Mutations in a minibinder against a DUF5655 domain-containing protein

The target is a DUF5655 domain-containing protein from the Terrabacteria group.

Target sequence: MDEAILHFFNQMPAALPLYEQFERRIFAELEGVTVKVQKTQIAFVNRHLFACVSFARVRKKKDCPNPYLVITFGLDRKVESPRIDVATEPYPNRWTHHLLISKAEEIDGELIAWVKEAAAFAAYK

Starting binder sequence: SLRERRRRLKEKMRRLYEEVERALKEEGEELSEVDWSEMDPDDPDAFDHDAEEYIAEVKAAIKFSDLSEETKRKFKEKLEEIKRELAGLR

All structures and binding effects here are computed, and experiments might show something different.

Should the binder carry H49E+E53Q+A56F+F64D, its affinity for the target is predicted to fall. In the starting design, binder H49 rests against target L49 and binder F64 against target V58, while binder E53 and A56 only graze the target. The mutant cannot be placed reliably, so its contacts are unknown. Putting a charge beside a valine is one plausible cost, but the effects of the four mutations cannot be separated.

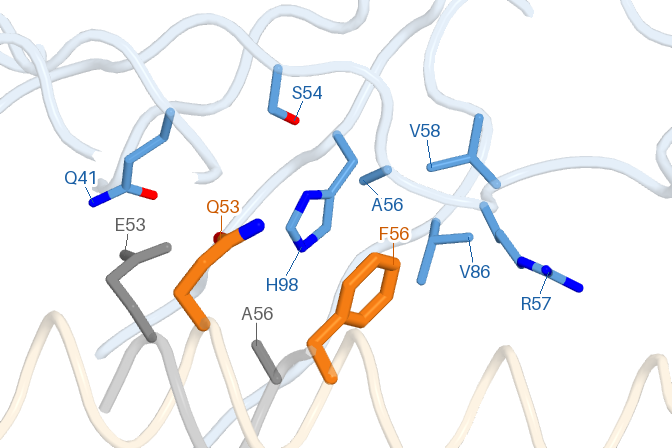
A56F and E53Q with target residues including Q41, A56, V58, V86 and H98, with old side chains in gray, new ones in orange and target residues in blue. Here and below, any dashes link polar atoms that lie close in one sampled model; the text counts only contacts that most of the models share.

Owing to E30L, the modelled complex weakens. Binder E30 lies in a loop and hydrogen bonds through its backbone to target R57. Leucine could make the same backbone bond, but there is no dependable structure of the mutant to check. Losing a negative charge near an arginine may contribute. The starting sequence remains the working design.

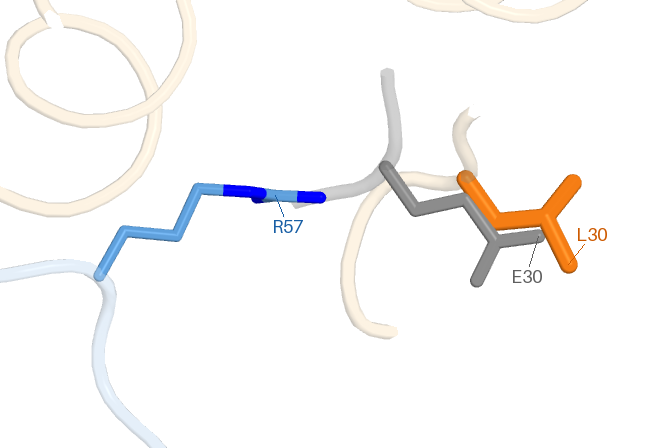
E30L with target R57.

The binder with L86F is predicted to be a far stronger hit than the working design. L86, in the binder's third helix, has no lasting contact with the target, whereas phenylalanine lies against target P90 and Y91. Aromatic rings pack well on both proline and tyrosine, which probably explains the gain. Elsewhere, binder S32 gains a hydrogen bond to the backbone of target R57. L86F joins the working design.

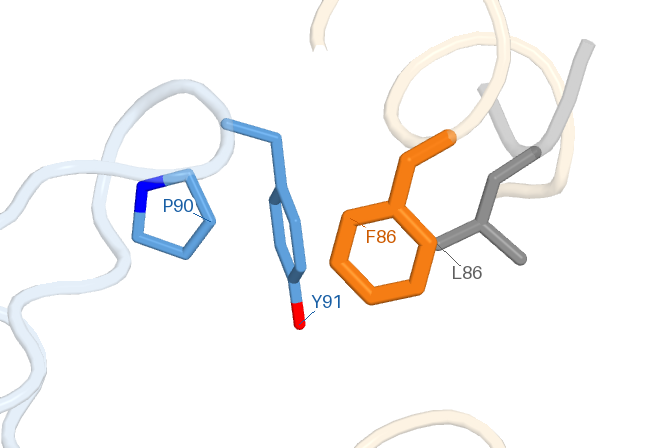
L86F with target P90 and Y91.

Next to the working design, the S32Y+D45E+F64D+R90W mutant is expected to bind far worse. Every residue replaced has a role: binder S32 bonds to the backbone of target R57, binder D45 bonds to target H48 and the L49 backbone, binder F64 covers target V58, R59 and K60, and binder R90 leans on target Y91. No trustworthy arrangement emerges for the mutant, so it is unclear which change matters most.

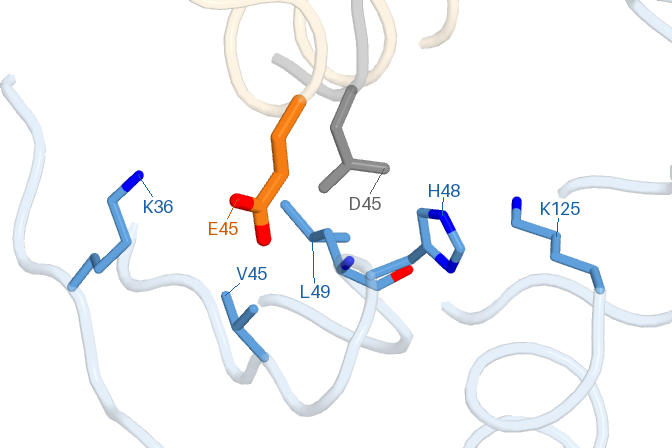
D45E with target K36, V45, H48, L49 and K125.

Should the binder take on E30Y+D35E+E53K+K83W, its computed affinity will drop. Binder W83 improves on the lysine's faint contact, packing against target E89 and P90 and bonding to the P90 backbone. However, binder E53 gives up hydrogen bonds to target T72 and H98, and the lysine replacing it sits against target C52. Binder E35 only brushes target K39, where aspartate packed, and binder Y30 finds no stable partner. These losses may outweigh whatever the tryptophan adds.

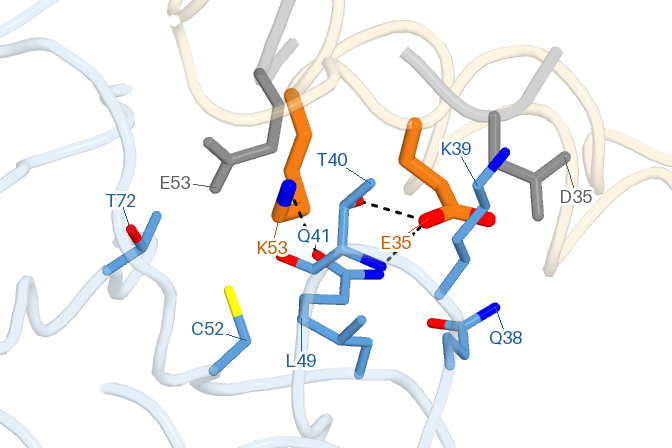
E53K and D35E with target residues including K39, T40, C52 and T72.

Owing to A60L, the predicted complex weakens greatly. A60, in the binder's second helix, lies just within reach of target R57, V58 and V86, and leucine presses on target V86 and H98. Binder E52 and I55 gain contacts at target Y91 and P90, but the hydrogen bonds from binder S32 to target R57 and from binder D50 to target Q41 disappear. The larger side chain seems to shift the binder, suggesting that this position needs to stay small.

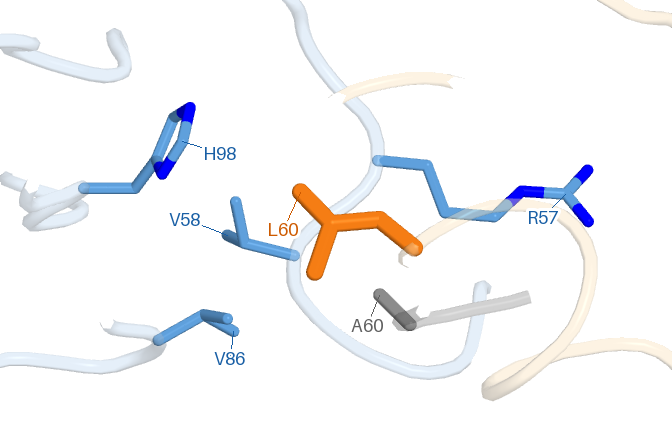
A60L with target R57, V58, V86 and H98.

With F64Y, the binder is a stronger predicted hit than the working design. Tyrosine at this second-helix position covers the same target residues as phenylalanine: V58, R59 and K60. Its hydroxyl may suit a patch bordered by charged side chains, although the local contacts do not explain the gain. Farther away, hydrogen bonds appear between the backbone of binder G28 and target K61, and between binder E38 and target Q38. F64Y is carried forward.

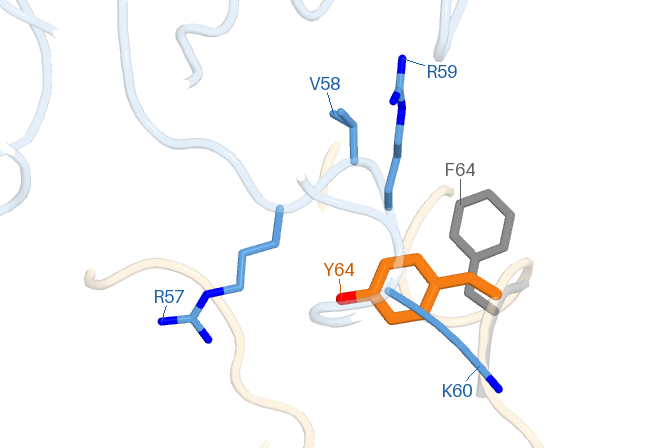
F64Y with target R57, V58, R59 and K60.

Compared with the working design, the E30D+E33D+H49E+Y64F mutant is predicted to bind much worse. Binder D30 keeps the backbone bond to target R57, but the shorter D33 loses the salt bridge with target K39. Binder E49 loses both the histidine's hydrogen bond to target Q41 and its packing on target L49. Y64F undoes the previous improvement, even though the ring here also reaches target R57 and V86. Several of these changes could share the blame.

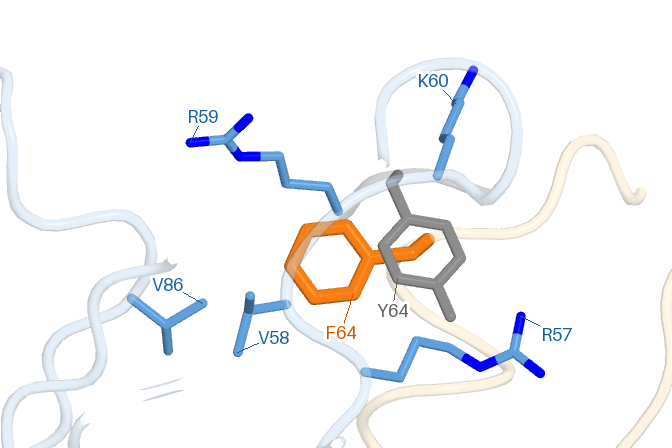
Y64F with target R57, V58, R59, K60 and V86.

Should the binder carry H49M, its affinity is expected to fall sharply. Methionine at this second-helix position still touches target L49, but it does not replace the histidine's hydrogen bond to target Q41. Binder G28, E33 and E38 also lose contacts. Hydrophobic packing alone appears to be a poor substitute for a polar side chain here.

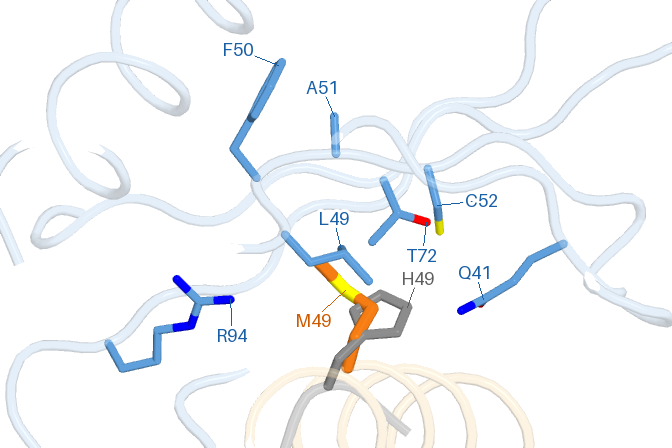
H49M with target residues including Q41, L49 and C52.

Owing to L31D, the complex is predicted to weaken. Binder L31 only skims target R57, and aspartate makes no consistent contact. New salt bridges form from binder D35 to target K39 and from binder E57 to target R57, but binder G28 and E29 lose their hold around target K60 and K61. The leucine may help to shape its own loop, which would let it matter with so little direct contact.

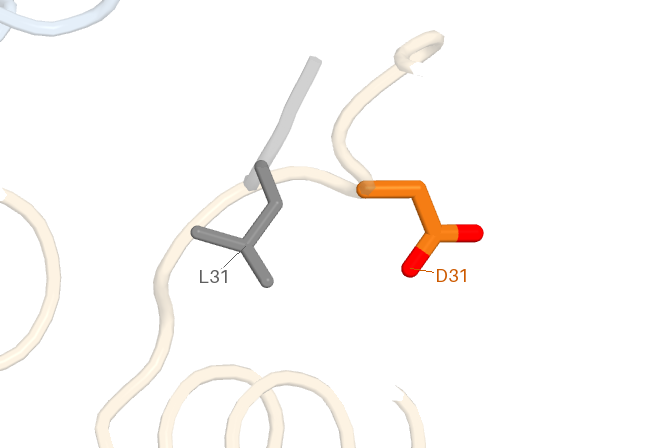
L31D, with the old binder laid onto the new pose and no target residue near enough to draw.

The binder with H49F is modelled as a far weaker hit than the working design. Phenylalanine spreads over target L49, F50, A51 and C52, a broader surface than histidine covers, but cannot hydrogen bond to target Q41. The binder loop also releases target K60 and K61. As with methionine, a nonpolar side chain seems ill suited to this position, even when it packs more widely.

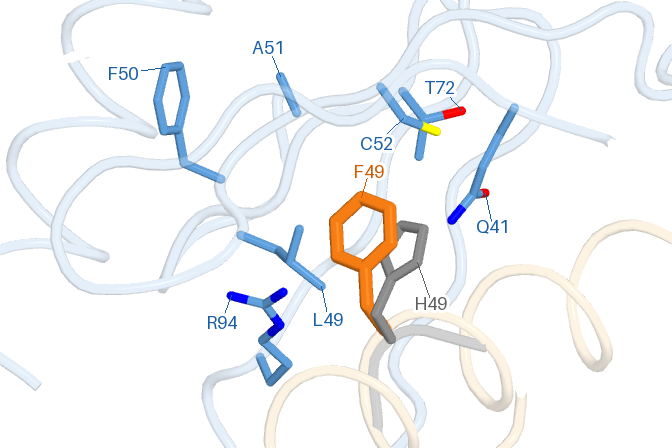
H49F with target residues including Q41, L49, F50, A51 and C52.

Next to the working design, the E52N mutant shows far worse predicted binding. E52, in the binder's second helix, lies against target P90 and R94 and forms a salt bridge with the arginine. The shorter, neutral asparagine keeps only the proline contact. Losing the charge pair is the likeliest cause, although the loop contacts with target K60 and K61 go as well.

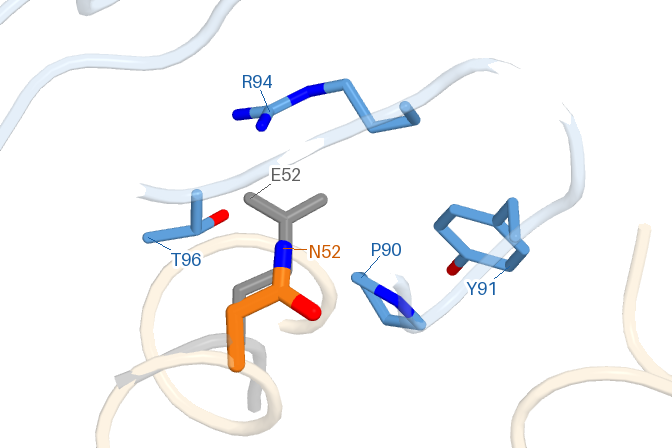
E52N with target P90, Y91, R94 and T96.

If the binder carries D35A, its computed affinity falls steeply. D35, in the binder loop, sits against target K39, whereas alanine only grazes target T40. Binder E38 picks up hydrogen bonds to target K39 and T40, but binder G28 and E29 lose their contacts around target K60 and K61. An acidic side chain beside the lysine probably helps to hold this loop in place.

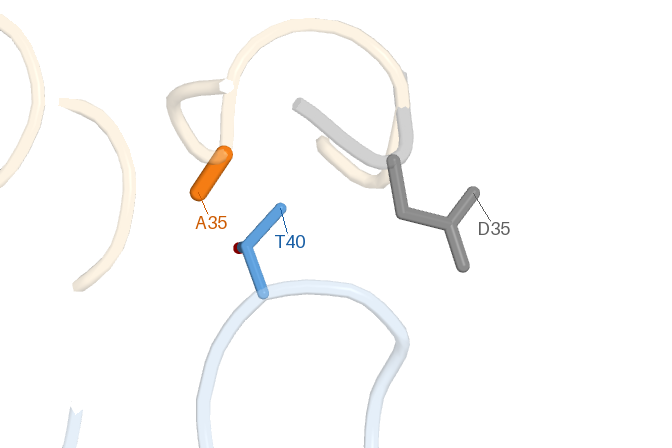
D35A with target T40, the old binder laid onto the new pose.

Owing to E52V+K59W+D66K+R90M, the modelled complex becomes much weaker. Binder V52 touches target P90 and T96 but cannot pair with target R94, and D66K removes the salt bridge to target K60. Binder W59 packs against target V86 and T88 while losing the lysine's bond to the backbone of target A87, and binder M90 stays on target Y91. The lost charge pairs are a reasonable explanation, in line with E52N, though no mutation is isolated here.

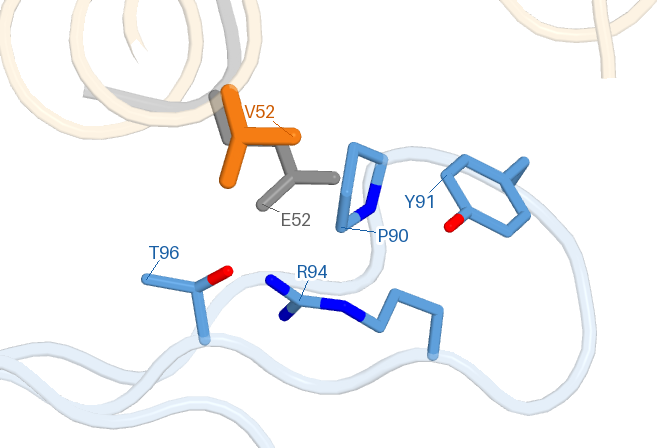
E52V with target P90, Y91, R94 and T96.

The binder with E57L is expected to be a stronger hit than the working design. Glutamate at this second-helix position hardly reaches target A56 and R57, while leucine settles on target A56, whose methyl group plausibly prefers a nonpolar neighbour. Binder E29 and E30 gain packing on target K61, and binder H49 on target Q41, although binder E30 loses its backbone bond to target R57. E57L is kept alongside L86F and F64Y.

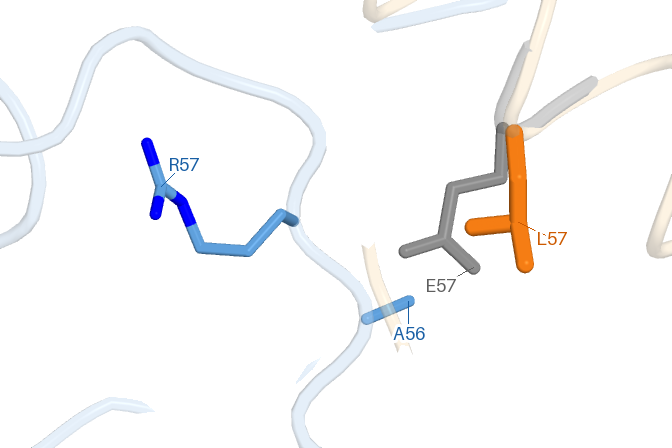
E57L with target A56 and R57.

Set beside the working design, the H49D+D50F+A56F+K59Y mutant is predicted to bind better. Binder F56 reaches target A56, V58, V86 and H98, where alanine made only glancing contact. Binder Y59 lies across target V86 and T88, giving up the lysine's bond to the backbone of target A87. Binder D49 stays on target L49 without bonding to target Q41, so that bond is dispensable in this setting. Binder F50 has no steady partner, where aspartate brushed target Q41.

Elsewhere, binder E53 gains a hydrogen bond to target T40, and binder E29 lets go of target K60 and K61, so those loop contacts are not essential either. Added aromatic packing on the target's strands may help, but this comparison cannot credit any one mutation. All four enter the working design.

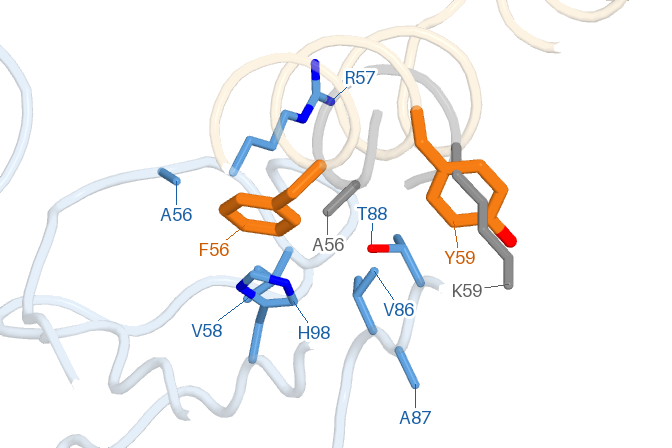
A56F and K59Y with target residues including A56, V58, V86, T88 and H98.

Should the binder carry F56A, its predicted affinity will hold roughly steady. Restoring alanine removes the ring's contacts with target A56, V58, V86 and H98 and leaves packing on target T88. Binder E29 regains target K60 and K61, while binder E38 and E52 lose some contacts. The ring is therefore probably not needed for the preceding gain, perhaps because these adjustments offset its removal. The working design keeps F56.

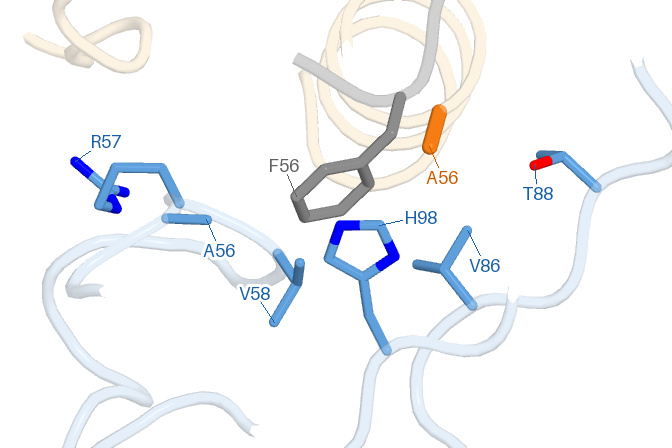
F56A with target residues including A56, V58, V86, T88 and H98.

The best design overall carries H49D+D50F+A56F+E57L+K59Y+F64Y+L86F. It is predicted to bind far better than the starting design, and its interface is modelled with confidence.

Final binder sequence: SLRERRRRLKEKMRRLYEEVERALKEEGEELSEVDWSEMDPDDPDAFDDFAEEYIFLVYAAIKYSDLSEETKRKFKEKLEEIKREFAGLR

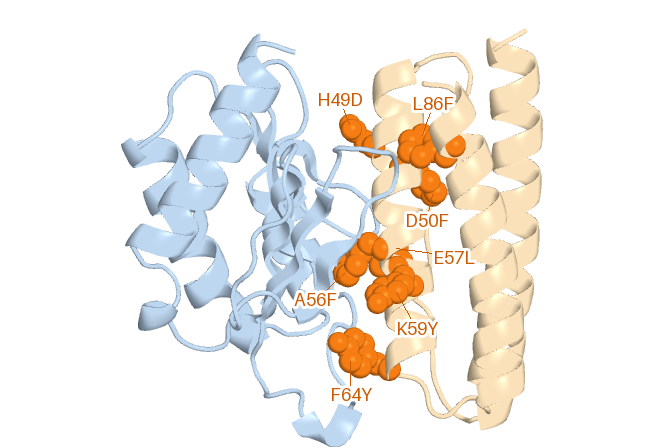
The whole final complex, with the target in pale blue, the binder in pale orange and the side chains that differ from the start as orange spheres.

The predictions favor a binder that lays aromatic and nonpolar side chains against two target loops. Phenylalanine at binder position 86, on target P90 and Y91, gives the largest gain, with binder I55, A87 and R90 sharing that patch. On the target loop from A56 to K60, they favor tyrosine at binder position 64 and leucine at 57, although the leucine is not among the final model's main contacts. Binder Y59, over target V86 and T88, is supported only as part of a group with D49 and F50, and binder position 56 accepts either alanine or phenylalanine.

Around this packing, the predictions favor acidic side chains facing the target's basic ones. Binder E52 at target R94 and binder D35 at target K39 have the clearest support, and the final model also pairs binder E33 with target K39 and binder E29 with target R57. Binder position 49 does best with a polar residue, either histidine or, within its group, aspartate. The predictions argue against methionine or phenylalanine at binder position 49, enlarging A60 to leucine, removing the charge from binder E30, D35 or E52, and replacing binder L31 with aspartate. Broader packing by one side chain is a poor guide on this target unless the polar contacts around it are also checked.